# Side-chain replacements in a minibinder for DNA mismatch endonuclease

How does a small protein cover exposed aromatic rings while also accommodating the charged and polar groups around them? That is the problem at this site on bacterial DNA mismatch endonuclease (patch repair protein), where tryptophans and phenylalanines lie among lysine, arginine and asparagine side chains.

Target sequence: MKRIRRRDTAPELLVRAWLWRRGTRFTTHNGDLPGSPDLANRSKRWGIFVHGCFWHGHEGCKKATVPKRNNSFWVEKIAGNRARDLKKEKALGELGFKVLVVWQCEAERLGGDRTIERKLLSLLPHPPRRVGQ

Starting binder, 68 residues: QEIYEFIVEIPFEDYKVKYPPDSDELEETLEDFSKKAIKKGKNQIVEVPGYVYILTPSGRVRVFRLIQ

Structure prediction before any mutation:
């Protein structure tokens, strides 16, 4: 086996920090779950995949420009990554987990952008509404 | 205009230990290109955001970091 081990990425750490500040419980290094999500809660049945925009080909994102040098290699590499991403998402979803992808650029906007925060909130179980609201 | 600074040139096997890549994708790509450089007898260049890597036929890596 290569020396390579799964590592926490900077975007993943940003999502973890956001979840932690909200008191949300989660697990990391979920290699024993189908799809191997970066973050999960097994009892609440949700999973989050945190993708680097460059490596996973985030459409329409400045960080996802495909290099011109060795372009066919990069096109093929990124397409392969996206194909694996879809398989992982499907595998986890087939277990009945709610699944969310958080892109690197979205993780970097946490704390200041309602769009990504709404996506995360929609994934998490909602607390009971307060009486009279 | 992009400007790069030279960081290091060492055997790739030493680089992986001293400067482990912060992503599995980068490490896999550098290993693939190192093997290609050795097999083809030609330098192979890997450009990713913030860095340029040159994998050499002698099994070394030359690393440049984007300044700006």
């Amino acid at each position: 086996m290569k020396r390579i081990r799964r590592r926490d990425t900077a975007p993943e750490l940003l999502v973890r920090a956001w979840l932690w500040r909200r008191g949300t419980r989660f697990t990391t290094h979920n290699g024993d779950l189908p799809g191997s999500p970066d973050l999960a809660n097994r009892s609440k049945r949700w999973g989050i995949f945190v993708h680097g925009c460059f490596w996973h080909g985030h459409e329409g994102c400045k960080k996802a420009t495909v290099p011109k040098r060795n372009n066919s290699f990069w096109v093929e590499k990124i397409a392969g990554n996206r194909a694996r991403d879809l398989k992982k998402e499907k595998a986890l979803g087939e277990l009945g987990f709610k699944v969310l992808v958080v892109w690197q650029c979205e993780a970097e906007r946490l704390g200041g952008d309602r769009t990504i925060e709404r996506k995360l909130l929609s994934l998490l179980p909602h607390p009971p509404r307060r009486v009279g609201q | 205009q992009e400007i790069y600074e030279f960081i290091v040139e060492i055997p790739f096997e030493d680089y992986k230990v001293k400067y482990p890549p912060d992503s599995d994708e980068l490490e896999e790509t550098l290993e693939d290109f190192s093997k290609k450089a050795i097999k083809k007898g030609k330098n192979q260049i890997v450009e990713v955001p913030g860095y340029v890597y040159i994998l050499t036929p002698s099994g070394r890596v030359r690393v440049f970091r984007l300044i700006q």

All structures and effects on binding here are judgments from a computer model, not measurements. Each variant is compared with its parent, the best design up to that point.

## L26->K and E27->G

Problem: In the binder's second helix, L26 rests against target W55 and E27 grazes target R3. What happens when they become lysine and glycine?

Solution: The result is a large predicted loss, so the parent stays. The model finds no reliable placement for the variant. A charge beside the tryptophan or a helix loosened by glycine could be responsible.

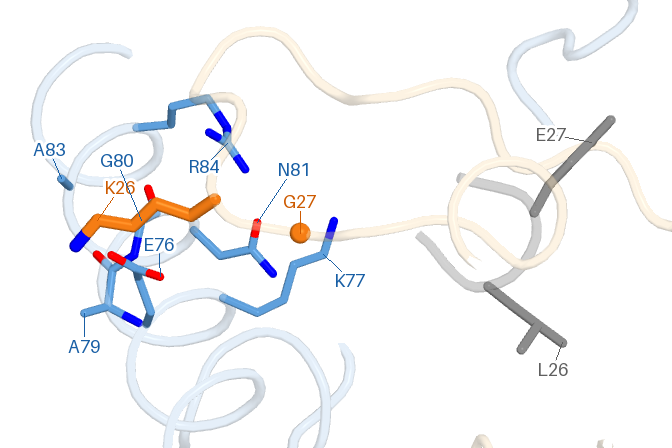
L26->K and E27->G on the parent's pose near target K77, N81 and R84, with old side chains gray, new ones orange and target residues blue. Only one of the repeated predictions is pictured each time, with dashes for its possible hydrogen bonds; the description keeps to bonds found in a majority of the models.

## P20->G and P49->G

Problem: Binder P20 has no steady target contact, while P49 lies against target F54. Can glycines stand in for both loop prolines?

Solution: The variant scores far below the parent and is dropped. Its pose is uncertain. Added loop flexibility and lost contact with F54 are plausible causes, but the two replacements cannot be separated.

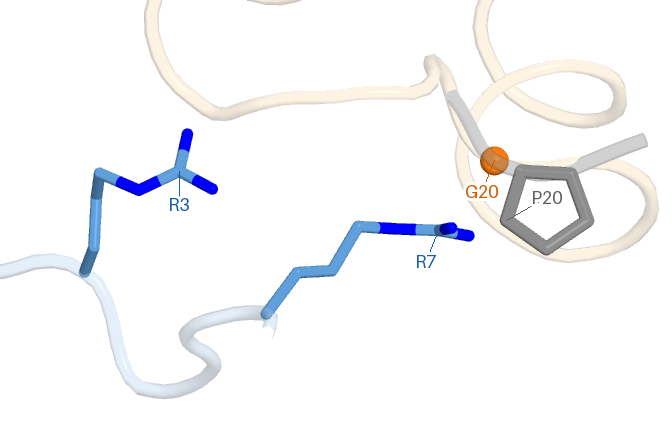
P20->G, with target R3 and R7.

## V48->S

Problem: V48, in the binder's second strand, nestles among target F54, W55 and W74. How does serine fare there?

Solution: Computed binding goes down sharply, and valine stays. No dependable pose emerges, probably because a small polar side chain covers these aromatic rings poorly.

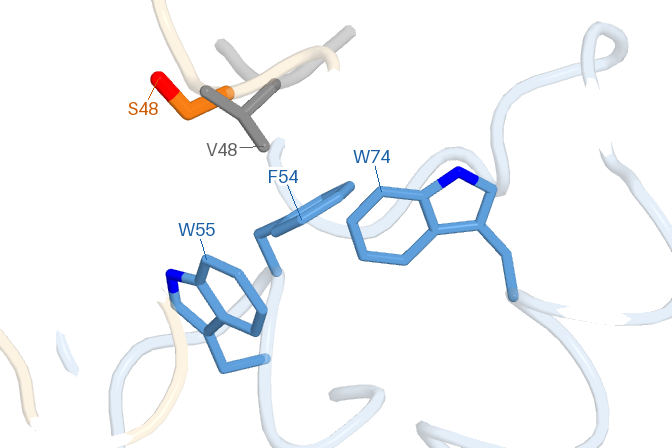
V48->S on the parent's pose, with target F54, W55 and W74.

## E31->A

Problem: Binder E31, in the second helix, makes no consistent contact with the target. What does alanine do?

Solution: It is predicted to impair binding and is not kept. The variant cannot be placed with confidence, and the parent's contacts do not explain why.

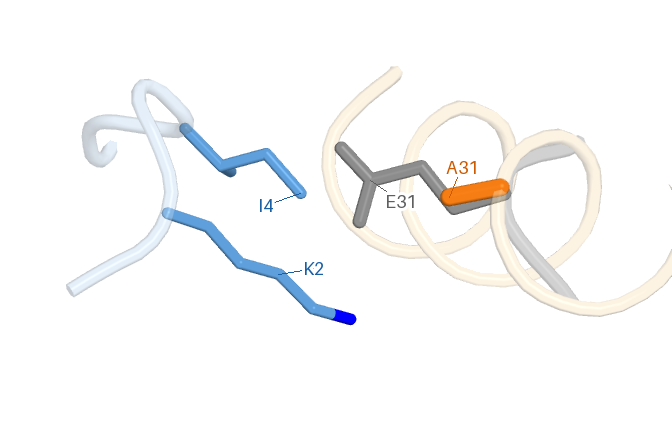
E31->A on the parent's pose, with target K2 and I4.

## E25->D

Problem: Binder E25 leans on target W55 from the start of the second helix. What follows from shortening it to aspartate?

Solution: This is a predicted gain, and the variant becomes the parent. D25 still meets W55, and adds packing and a salt bridge with target K77, plus a hydrogen bond to target N81. The shorter side chain seems to hold its carboxylate where both polar partners can reach it.

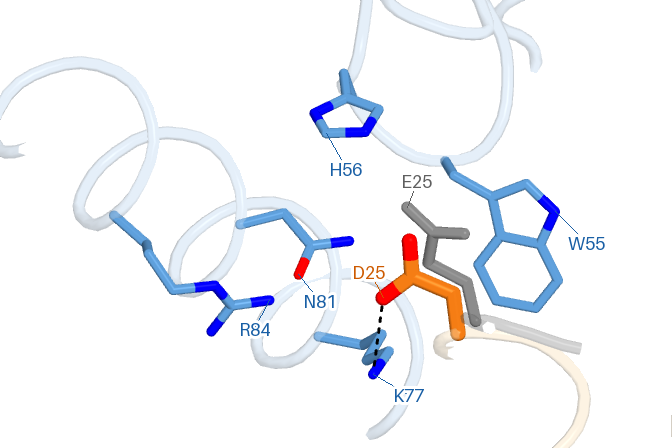
E25->D, with target W55, K77 and N81.

## V52->R

Problem: V52 sits in the binder's third strand without a steady target partner. What is the effect of arginine?

Solution: The variant is expected to be a stronger binder, and R52 is carried forward. The arginine has no steady partner either, and binder E47 stops packing against target R69. These contacts leave the gain unexplained.

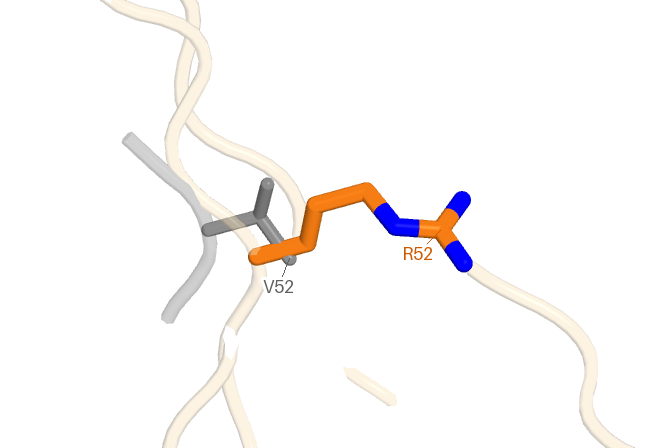
V52->R, with no target residue close enough to draw.

## E27->A

Problem: In the current parent, E27 of the binder's second helix forms a salt bridge with target R3. What if it becomes alanine?

Solution: Computed binding is about the same, so E27 stays. A27 has no lasting target contact, which suggests that the bridge contributes little, as is common for exposed ion pairs.

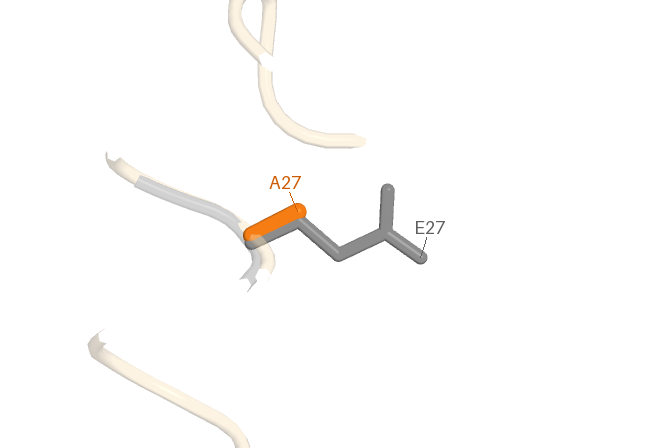
E27->A, with the parent laid onto the variant's pose and no target residue within drawing range.

## I45->V

Problem: Binder I45, in the second strand, lies against target R69 and makes a backbone hydrogen bond to target N70. How does valine compare?

Solution: It scores about level with the parent, which is retained. V45 preserves both interactions, so isoleucine's extra carbon appears dispensable.

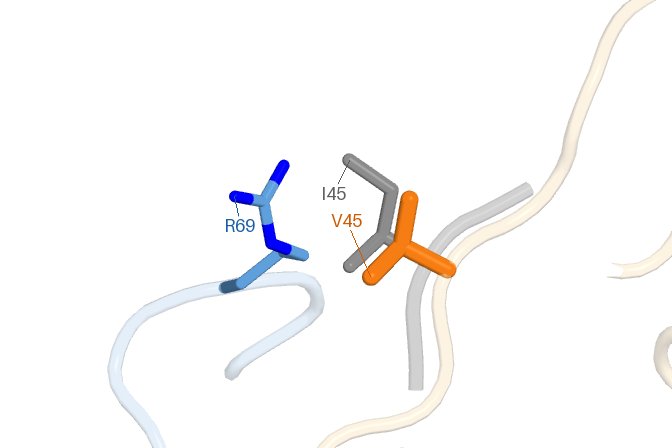
I45->V, with target R69.

## D25->L and P49->W

Problem: Binder D25 engages target W55, K77 and N81 from the second helix, and loop residue P49 meets target F54. What do leucine at 25 and tryptophan at 49 bring?

Solution: They bring a large predicted loss, and neither is kept. The pose is unresolved. Leucine cannot make aspartate's polar bonds, and tryptophan may crowd F54; either or both could matter.

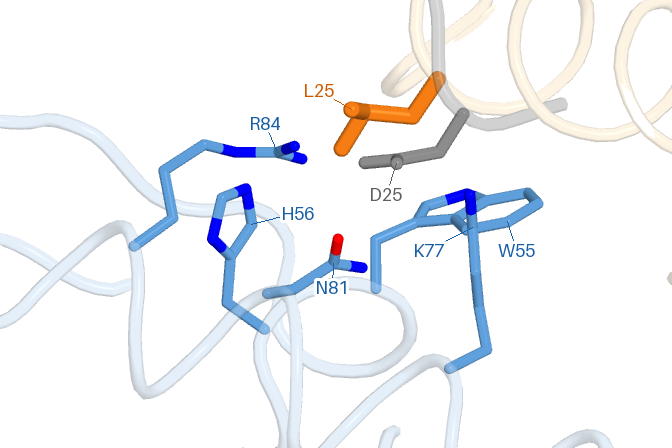
D25->L, with target W55, K77 and N81.

## P20->I

Problem: Binder P20 has no regular contact with the target. Does isoleucine in this loop change anything?

Solution: Predicted binding is essentially unchanged, and the parent stands. I20 also finds no steady partner, and the loop apparently does not require proline here.

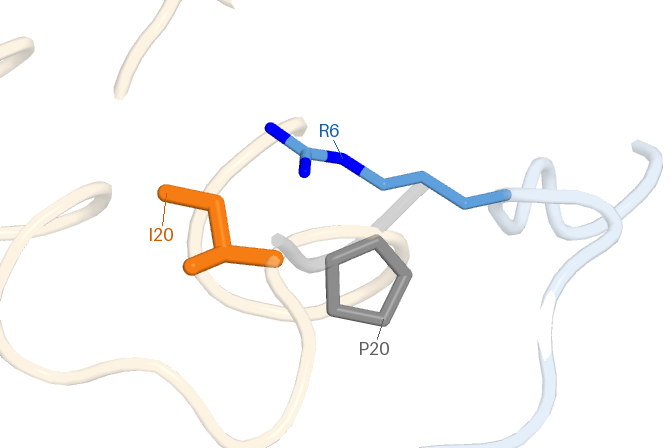
P20->I, with target R6.

## P20->Q and F33->M

Problem: Binder loop residue P20 lacks a steady partner, whereas F33, in the second helix, presses against target N70 and F73. What happens with glutamine at 20 and methionine at 33?

Solution: The variant is expected to be a much weaker binder and is set aside. Q20 makes no steady contact, and M33 keeps F73 but loses N70. The binder moves, bringing its Y51 against target R7 and breaking the backbone hydrogen bond from its I45 to N70. Losing the flat ring at 33 is a likely cause, although neither replacement is tested alone.

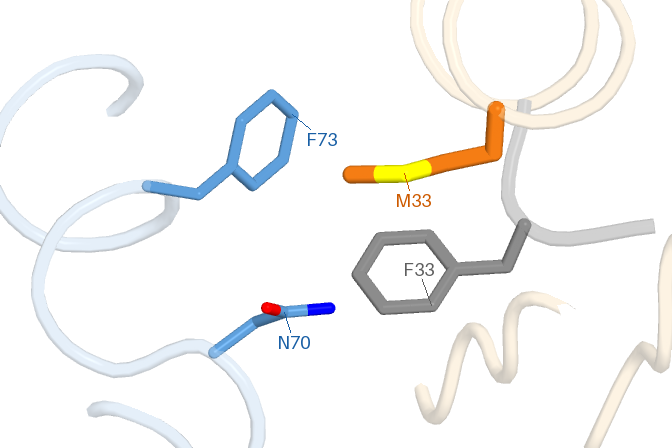
F33->M, with target N70 and F73.

## P20->L and D32->F

Problem: Binder P20 still has no steady contact from its loop, and D32, in the second helix, only brushes target F73. How do leucine at 20 and phenylalanine at 32 fare?

Solution: Together they are predicted to improve binding, and both enter the parent. F32 settles against F73, while L20 just reaches target I4. The pose adjusts, and binder D24 gains a salt bridge with target R6. Contact between the aromatic rings may explain the gain, but the credit belongs to the pair.

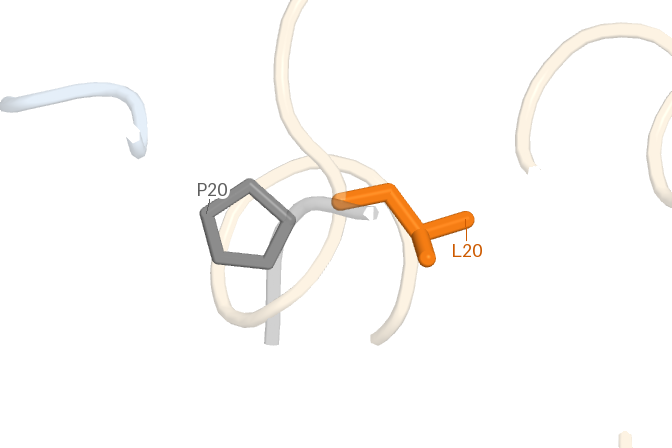
P20->L, with the parent laid onto the variant's pose and no target residue near enough to show.

## V48->M

Problem: Binder V48 contacts target F54, W55 and W74 from the second strand. What does the longer methionine do?

Solution: There is no clear predicted change, so valine remains. M48 reaches the same rings in a shifted pose, and binder E47 again lies against target R69. Set beside the serine result, this suggests that nonpolar character matters more than exact shape.

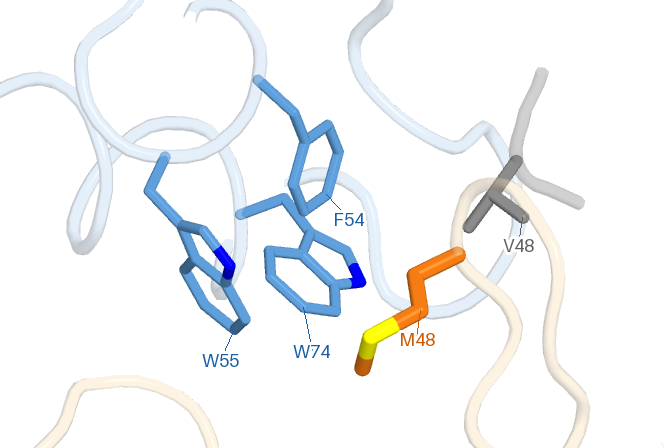
V48->M, with target F54, W55 and W74.

## Y19->L

Problem: Y19, in the binder's first helix, makes glancing contact with target I4. What if it becomes leucine?

Solution: Computed binding holds roughly steady, and the parent is kept. L19 rests on target M1, while the bridge between binder D24 and target R6 disappears. These changes may cancel, or both may be minor.

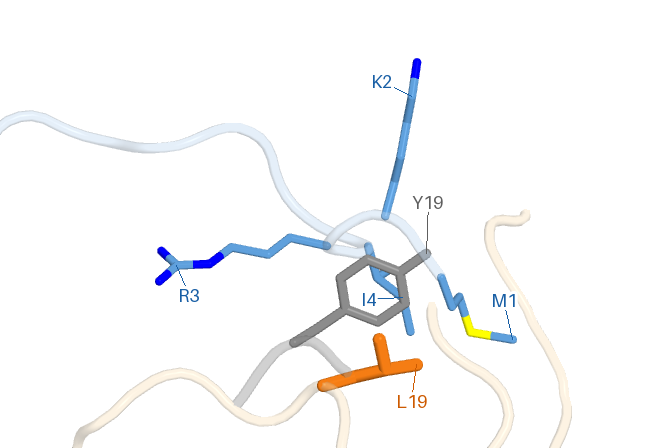
Y19->L, with target M1, K2, R3 and I4.

## P49->L

Problem: Binder loop residue P49 sits against target F54. How does leucine compare?

Solution: The two score about alike, and proline stays. The binder repositions, with L49 touching both F54 and target W55. A medium-sized nonpolar side chain seems sufficient, and the wider contact gives no predicted advantage.

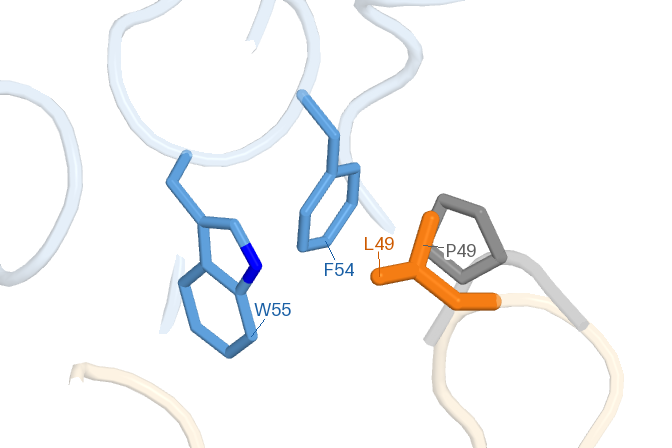
P49->L, with target F54 and W55.

## K36->H

Problem: Binder K36, in the second helix, lightly touches target N70. What is the effect of histidine?

Solution: Computed binding goes down steeply, and lysine is retained. The model gives no trustworthy pose. The faint original contact does not account for so large an effect.

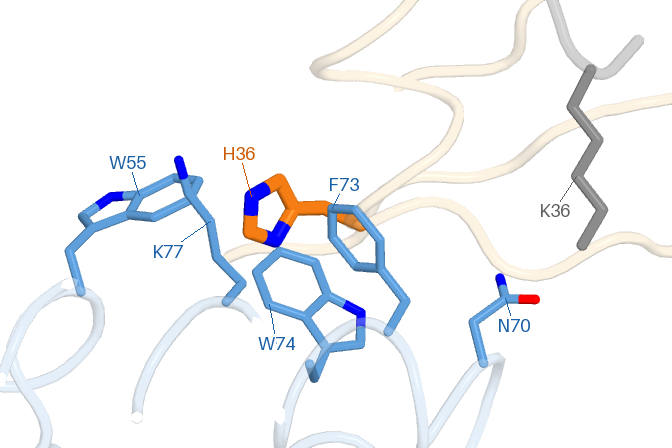
K36->H on the parent's pose, with target N70, F73 and W74.

## The best design and what the target wants

The best design carries P20->L, E25->D, D32->F and V52->R. It scores far above the start, and its interface is predicted with confidence.

Final sequence: QEIYEFIVEIPFEDYKVKYLPDSDDLEETLEFFSKKAIKKGKNQIVEVPGYRYILTPSGRVRVFRLIQ

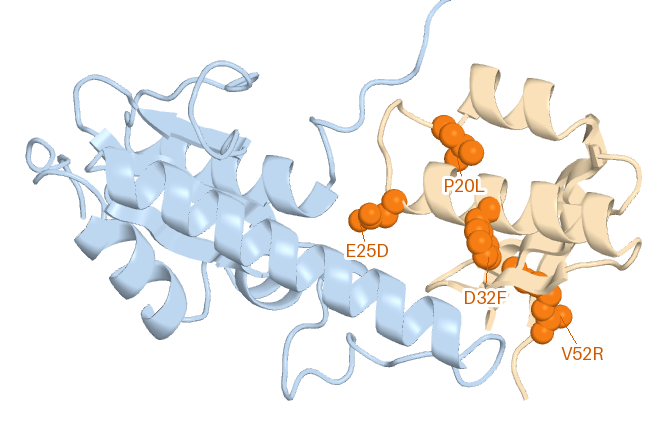
The final complex, with the target pale blue, the binder pale orange and side chains that differ from the start as orange spheres.

The predictions favor nonpolar cover for the target's aromatic patch. Binder position 48 meets target F54, W55 and W74 and accepts valine or methionine, while position 49 accepts proline or leucine against F54. From the binder's helix, L26 covers W55, and T29 spans target W55, F73 and W74. Phenylalanines at binder positions 32 and 33 appear to suit F73, though the evidence for each comes from paired replacements.

Around that patch, the predictions favor well-placed acids, above all aspartate at binder position 25, which reaches target K77 and N81. Binder E28 also pairs with K77, and binder D24 with target R6. Binder position 45 takes isoleucine or valine against target R69. Binder R52, E31 and K36 are preferred to the alternatives tried, for reasons the contacts do not reveal.

The predictions argue against a small polar residue at binder position 48. Less directly, paired replacements caution against lysine at 26, glycine at 27, leucine at 25, methionine at 33, and either glycine or bulky tryptophan at 49.